The target was the bacterial ATP-dependent Clp protease adapter protein ClpS: MQTKKSSQTKIKIKDFKPNLFKVLLLNDDVTTMDFVVMILINVFNKNQDEAINLMLKIHELGSAVCGIYTKDIAQTKQMEVINLAKKFGFPLKCILKEE

The starting binder was an antibody Fv, numbered here sequentially along each chain: VH: EVQLVESGGGLVQPGGSLRLSCAASGFLFFIYRMNWVRQAPGKGLEWVGEIRAKHRGSTTHYAESVKGRFTISRDDSKNSLYLQMNSLKTEDTAVYYCARESEYSHTIRNRGNEEFPWGQGTTVTVSS VL: DIVMTQTPLSLSVTPGQPASISCKSSQSLLNSKGRTLLNWVLQKPGQSPQRLIYEVSNRDSGVPDRFSGSGSGTDFTLKISRVEAEDVGVYYCMQTYGPLTFGQGTKLEIK

Structure prediction before any mutation:
């Protein structure tokens, strides 16, 4: 068992990653297109083309994954979105889903 | 607050050239289509041309009356729209406005509520 | 180009009375997503144009509810239920289906 576990332990260490969380933005009827793009650039570090493509995906599909992070980072991103949306008066929703 | 401010108008002789600018602030300029619209003294609004957003290739389209003489360009790093006017004619005398248009105003749901702001205009007079 | 035809070109109205402006397009303004891309623009004396109504009947923010738009396909109407002194100016229909085009304008004056 120890000798097998030595080889299996290497595989298990490789297989045990921290659970990652998807951060999603949800579409709504009030939040403007350019606010969503600003969030994607400034909070999720997207370039202009990536941000536009994600904004269009949110609009067309109702939501999109904007990033995948460890739990603490995902929660920080979520809070940044919530705070900016409140500051600018938008009902933009941001949710986390375990991957 | 969204602002569009045109500049560069003035008096110019027929056959001359003039470059108009439109400075944008308060919004993400690079995602919008921009239009030039003019109004001759005592006349209605006349579309001059458009330039599409960067992600739509910044392609341009012109009214027939200005094609080959006018060139629209944009500098997204300076949030600026330009109209280069060459071979000016007296019938080009007008107030020139820039106007912001959403590339997606025709999409589903209530996304058509994007604003359509206009600048204050700049006056071009083509006269001997 | 999509030709926009407005009638009347001039309108003189007693304060408190209704006004109606017609606009006809040379082709349907209904897009593949079911939206009709007809707008109304007002230019008050000495001012820049400003949009009043988008997608036929939706008022922009701050536009009084005495302004209403209607129509479909190629035929559109702007109505002002009770004209006030501040409503004077030139009204244009404007389509955003293709490259922008405008009606000739309707000058609204107070008697």
């Amino acid at each position: 068992m120890q000798t097998k576990k030595s080889s299996q332990t290497k595989i298990k260490i490789k297989d045990f990653k921290p659970n990652l969380f998807k951060v999603l933005l949800l579409n709504d009827d009030v939040t403007t297109m350019d606010f969503v793009v600003m969030i994607l650039i400034n909070v999720f570090n997207k370039n202009q083309d990536e941000a536009i493509n994600l904004m269009l995906k949110i609009h067309e599909l109702g939501s999109a994954v904007c990033g995948i992070y460890t739990k603490d980072i995902a929660q920080t991103k979520q809070m940044e979105v919530i705070n900016l949306a409140k500051k600018f008066g938008f009902p933009l929703k941001c949710i986390l889903k375990e991957e | 607050e969204v602002q569009l401010v045109e500049s560069g108008g003035g008096l110019v002789q027929p056959g001359g050239s003039l470059r108009l600018s439109c400075a944008a602030s308060g919004f993400l300029f690079f995602i919008y289509r921009m239009n030039w619209v003019r109004q001759a003294p005592g006349k209605g609004l006349e579309w001059v041309g458009e330039i599409r957003a960067k992600h739509r290739g910044s392609t341009t389209h012109y009214a027939e009356s200005v094609k080959g003489r006018f060139t629209i360009s944009r500098d997204d790093s300076k949030n600026s729209l330009y109209l280069q006017m060459n071979s000016l004619k007296t019938e080009d005398t007008a107030v020139y406005y820039c106007a912001r248009e959403s590339e997606y105003s025709h999409t589903i749901r209530n996304r058509g509520n994007e604003e359509f702001p206009w600048g204050q205009g700049t006056t071009v007079t083509v006269s001997s | 180009d999509i030709v926009m035809t407005q009638t009347p070109l001039s309108l003189s109205v007693t304060p408190g009375q209704p006004a109606s402006i017609s606009c006809k397009s040379s082709q349907s303004l209904l897009n593949s997503k079911g939206r009709t891309l007809l707008n109304w623009v007002l230019q008050k004396p000495g001012q820049s144009p400003q949009r009043l109504i988008y997608e036929v009947s939706n008022r922009d923010s701050g536009v009084p509810d005495r302004f209403s738009g209607s129509g479909s396909g190629t035929d559109f109407t702007l109505k002002i239920s009770r004209v006030e002194a501040e409503d004077v100016g030139v009204y244009y229909c404007m389509q955003t289906y293709g490259p922008l085009t405008f009606g000739q304008g309707t000058k609204l004056e107070i008697k």

The site was a largely helical, hydrophobic face of ClpS. In CDR-H1, heavy Leu28, Phe30 and Ile31 together covered target Asp34, Val37, Met38, Ile41, Gln48 and Ile52. Heavy His55 in CDR-H2 also met target Ile52. In CDR-H3, heavy Tyr104 rested on target Met33, Met55 and Leu56, and heavy Ile108 on target His59. All structures and binding effects described here were computed, and experiments would be needed to confirm them.

The first design changed heavy Gly112 to Arg and Asn113 to Asp in CDR-H3. The glycine had no lasting target contact, and the asparagine only grazed target Asp29. Predicted affinity was higher, and both mutations were kept. The arginine brushed target Asp29 and Val30, while the aspartate made no stable contact. A positive charge near Asp29 may have helped, but neither mutation was tested alone.

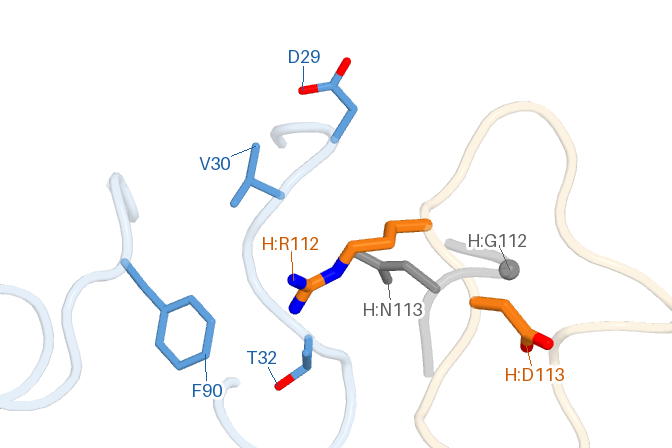
Heavy Gly112 to Arg and Asn113 to Asp, with old side chains gray, new ones orange, and target Asp29, Val30, Thr32 and Phe90 blue. The close-ups each come from a single predicted structure, whose polar contacts are dashed; the text goes by what most predictions agree on, which may be fewer bonds.

Next came heavy Ala53 to Ile, at a CDR-H2 position that had not engaged ClpS. This was predicted to be helpful and joined the running best. The isoleucine lightly touched target Ile52, heavy Tyr104 also reached that residue, and heavy His55 gained a hydrogen bond to target Asn53. The larger, branched side chain may have steadied its neighbours.

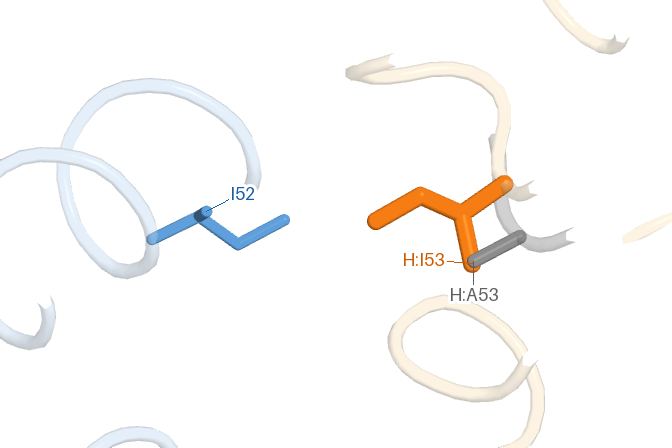
Heavy Ala53 to Ile, beside target Ile52.

Heavy His55 to Ser was paired with light Tyr97 to Leu in CDR-L3. The histidine lay against target Asp49 and Ile52 and bonded to Asn53; the tyrosine had no target partner. The pair was a far poorer predicted binder and was dropped. Serine only skimmed Asp49 and Ile52 and lost the hydrogen bond, probably being too short. The leucine made no contact, although an indirect effect remained possible.

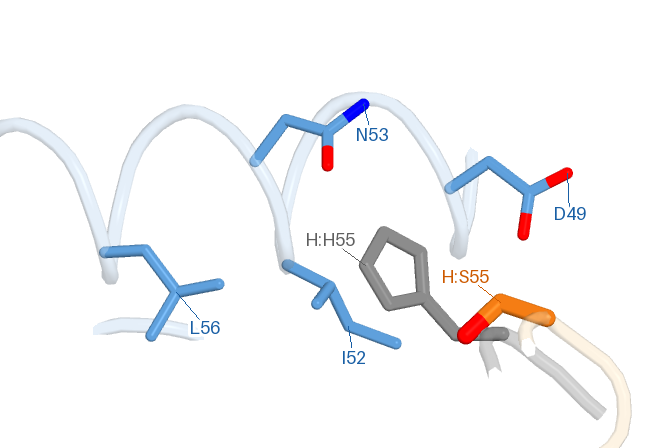
Heavy His55 to Ser, with target Asp49, Ile52, Asn53 and Leu56.

In CDR-H3, heavy Thr107 to Ile and Arg111 to Lys replaced a threonine without stable contacts and an arginine that grazed target Asp29. Predicted affinity was about the same, so the running best stood. The isoleucine brushed target His59 and the lysine engaged nothing, apparently trading one marginal contact for another.

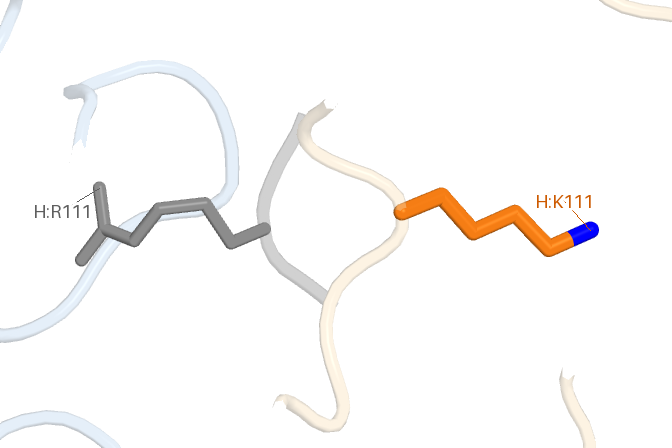
Heavy Arg111 to Lys, with no target residue close enough to draw.

Another design combined heavy Phe30 to Leu with heavy Tyr104 to Arg. The phenylalanine had covered target Val37, Ile41, Gln48 and Ile52, and the tyrosine target Met33, Ile52, Met55 and Leu56. Predicted affinity was much lower, and neither was retained. Leucine held only Ile52, arginine found no partner, and the antibody shifted. Despite some new packing elsewhere, hydrogen bonds from heavy Tyr32 to target Asp34 and heavy His55 to target Asn53 disappeared. Removing two rings from a hydrophobic surface, and offering it a charge, was the likely cost.

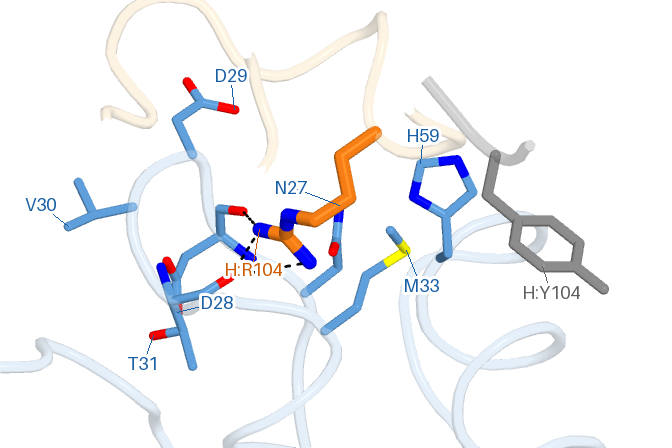
Heavy Tyr104 to Arg, with target residues including Asp29, Met33 and His59.

Heavy Thr107 to Ile was then tried alone, again replacing a residue with no hold on ClpS. It was predicted to be harmless but offered no gain, and was set aside. Consistent with that, the isoleucine formed no lasting contact.

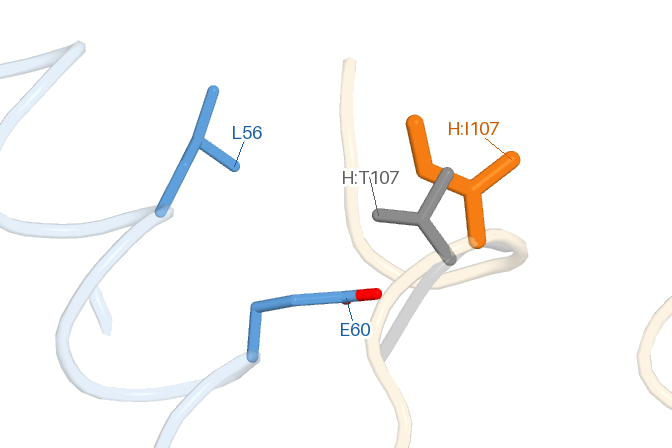
Heavy Thr107 to Ile, with target Leu56 and Glu60.

The next design joined heavy Thr107 to Ile with heavy Glu114 to Leu, also in CDR-H3. Neither original residue engaged the target. This combination was expected to enhance affinity and became the running best. The isoleucine now lay against target Leu56 and Glu60, heavy Asn110 bonded to the backbone of target Asp29, and heavy Tyr32 gained a contact with target Met33 as heavy Tyr104 lost its own. Since the isoleucine alone had been neutral, the leucine apparently mattered without touching ClpS, perhaps by reshaping the loop.

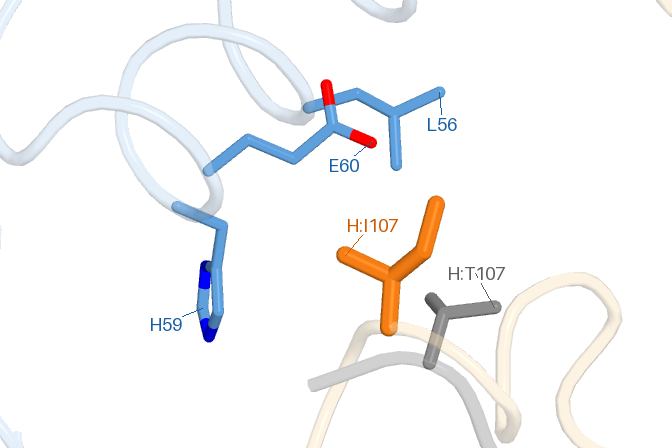
Heavy Thr107 to Ile, with target Leu56, His59 and Glu60.

Heavy Arg56 to Ala in CDR-H2 and light Leu37 to Tyr in CDR-L1 altered two more positions lacking target contacts. The result was a better predicted binder, and both were carried forward. Neither new residue engaged ClpS, while heavy Leu28 left target Met38 and heavy Tyr104 left target Ile52. The contacts did not explain the gain.

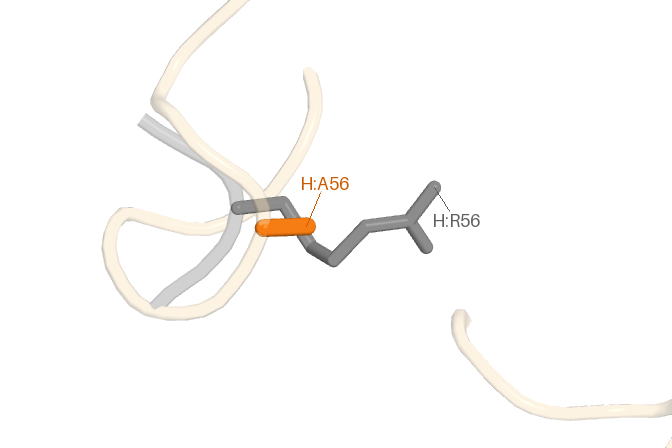
Heavy Arg56 to Ala, with no target residue near enough to show.

Heavy Phe30 to Leu returned by itself, replacing a ring that now rested on target Val37, Gln48 and Ile52. It was predicted to be very harmful and was rejected. Leucine kept only Gln48, heavy Tyr32 lost its bond to target Asp34, and heavy Ile107 moved from target Leu56 and Glu60 to His59. Hydrophobicity alone seemed insufficient here: the ring's breadth probably let it bridge the patch.

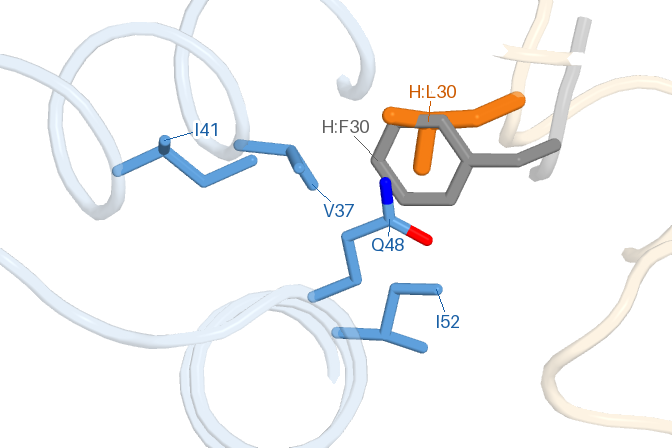
Heavy Phe30 to Leu, with target Val37, Ile41, Gln48 and Ile52.

Also in CDR-H1, heavy Leu28 to Tyr accompanied heavy Tyr32 to Leu. Leu28 had touched target Asp34 and Val37, and Tyr32 target Met33 and Asp34. Both hydrogen-bonded to Asp34, Leu28 through its backbone. The mutations were expected to reduce affinity sharply and were discarded. In a shifted pose, the new tyrosine met target Val37 and Met38, while the new leucine had no stable contact. Losing both bonds to Asp34 plausibly unseated the loop.

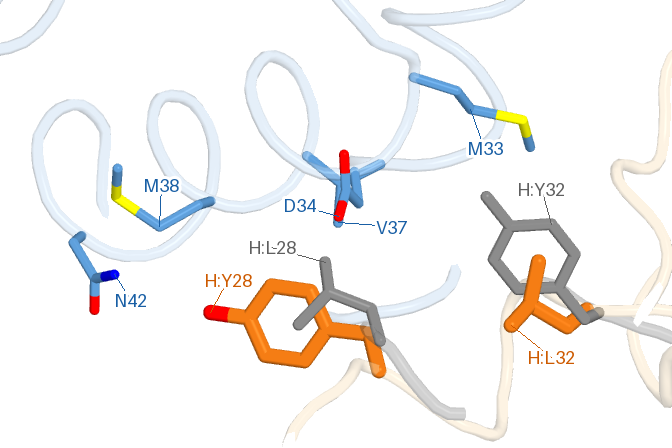
Heavy Leu28 to Tyr and Tyr32 to Leu, with target Met33, Asp34, Val37 and Met38.

Heavy Ile53 to Leu and Leu114 to Tyr followed. The isoleucine had just reached target Ile52, and position 114 had no target partner. Predicted affinity was far lower, leaving the running best unchanged. Contacts at both positions stayed as before, but heavy Ile107 lost target Leu56 and Glu60, and heavy Tyr32 lost target Met33, despite gains elsewhere. Either mutation might have disturbed how the loops were supported.

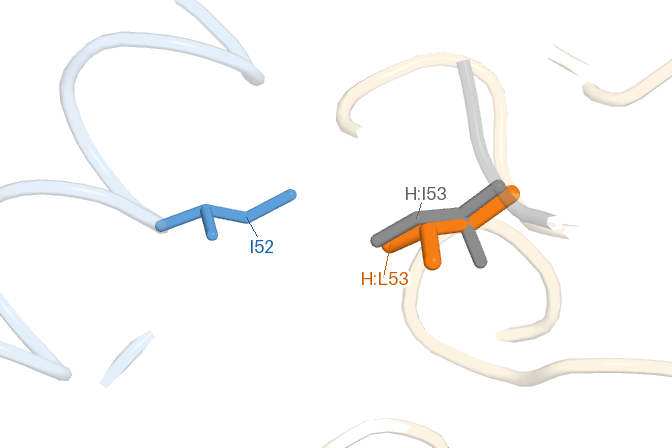
Heavy Ile53 to Leu, beside target Ile52.

Heavy Tyr104 to Ile was tested with heavy Asn110 to Met. The tyrosine had rested on target Leu56, and the asparagine had bonded to the backbone of target Asp29 and Val30. This much poorer predicted binder was not kept. Isoleucine covered target Met33, Met55 and Leu56, and methionine met target Thr32 and Met33. However, the backbone bonds vanished, and heavy Ile108 lost target Met33 and Met55. The added packing apparently could not repay those losses.

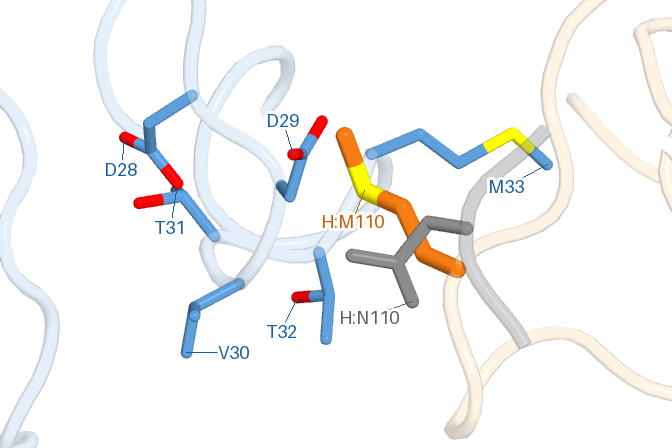
Heavy Asn110 to Met, with target Asp28 through Met33.

Heavy Tyr32 to Gly and Tyr104 to Leu removed two rings, the former contacting target Met33 and Asp34, the latter target Leu56. Together they were predicted to be strongly harmful and were dropped. Glycine made no contact, leucine met Met33 instead of Leu56, and both heavy Tyr32's and heavy Leu28's bonds to Asp34 were lost. New hydrogen bonds elsewhere seemingly failed to compensate for a loosened CDR-H1.

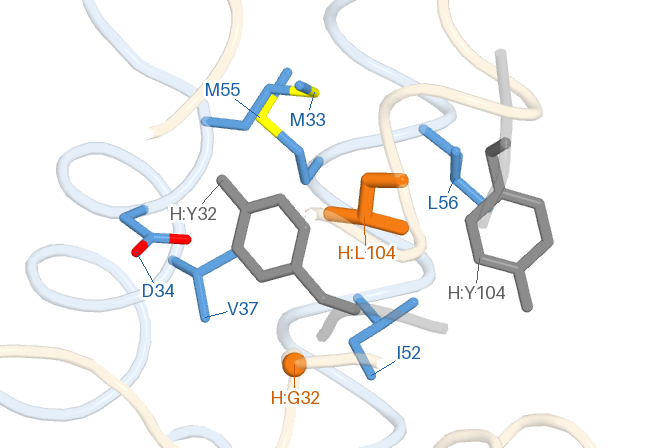
Heavy Tyr32 to Gly and Tyr104 to Leu, with target residues including Met33, Asp34 and Leu56.

In CDR-H3, heavy Arg112 to Lys came with heavy Phe116 to Met. The arginine now leaned on target Thr32, whereas the phenylalanine had no target contact. Predicted affinity was essentially unchanged, and neither was adopted. Lysine preserved the Thr32 contact and methionine stayed uninvolved, suggesting that either long, positive side chain could serve at 112.

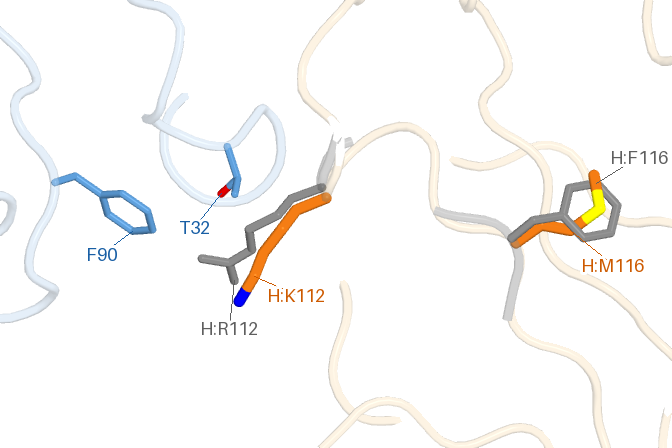
Heavy Arg112 to Lys and Phe116 to Met, with target Thr32 and Phe90.

Heavy Arg112 to Gly and Asp113 to Asn restored two starting residues. Arginine and aspartate had both touched target Thr32; the aspartate also met target Met33 and bonded to its backbone, despite lying near the like-charged target Asp34. The reversal was expected to reduce affinity and was rejected. Neither restored residue held the target, and heavy Asn110 lost its bond to target Asp29. The charged pair probably helped secure CDR-H3.

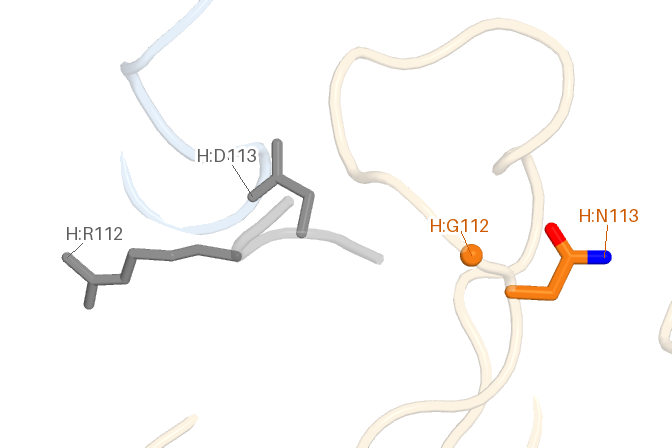
Heavy Arg112 to Gly and Asp113 to Asn, with no target residue close enough to draw.

The overall best was a far better predicted binder than the start and had a confidently modelled interface. It carried heavy Ile53, Ala56, Ile107, Arg112, Asp113 and Leu114, plus light Tyr37: VH: EVQLVESGGGLVQPGGSLRLSCAASGFLFFIYRMNWVRQAPGKGLEWVGEIRIKHAGSTTHYAESVKGRFTISRDDSKNSLYLQMNSLKTEDTAVYYCARESEYSHIIRNRRDLEFPWGQGTTVTVSS VL: DIVMTQTPLSLSVTPGQPASISCKSSQSLLNSKGRTYLNWVLQKPGQSPQRLIYEVSNRDSGVPDRFSGSGSGTDFTLKISRVEAEDVGVYYCMQTYGPLTFGQGTKLEIK

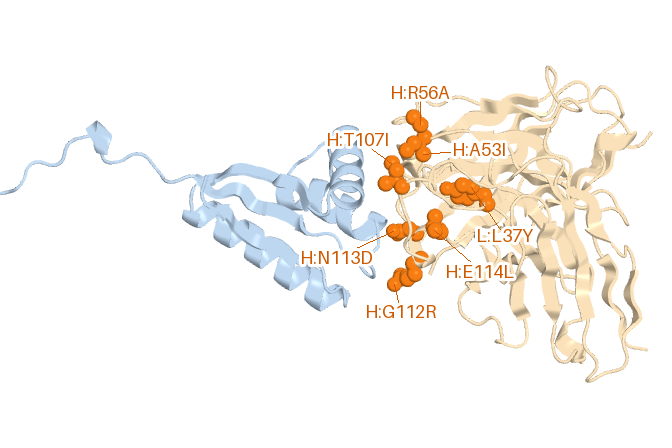
The whole final complex, with ClpS pale blue, the antibody pale orange and side chains differing from the start as orange spheres.

For this target, the predictions favored hydrophobic packing bordered by hydrogen bonds, all supplied by the heavy chain. Aromatic heavy Phe30 and aliphatic heavy Leu28 and Ile31 covered the patch around target Val37 and Ile52, while heavy Tyr104, Ile107 and Ile108 covered that around target Met55 and Leu56. The favored polar partners were heavy Tyr32 and the heavy Leu28 backbone for target Asp34, heavy His55 for target Asn53, and heavy Asn110 and Asp113 for the target backbone. A long, positive side chain suited heavy position 112, and heavy Ile53 and Leu114 appeared to provide indirect support.

The predictions argued most directly against shrinking heavy Phe30 to leucine. Paired mutations also cautioned against replacing heavy Tyr104, trading hydrogen bonds for extra hydrophobic contact, or assuming that residues with little target contact could be changed freely.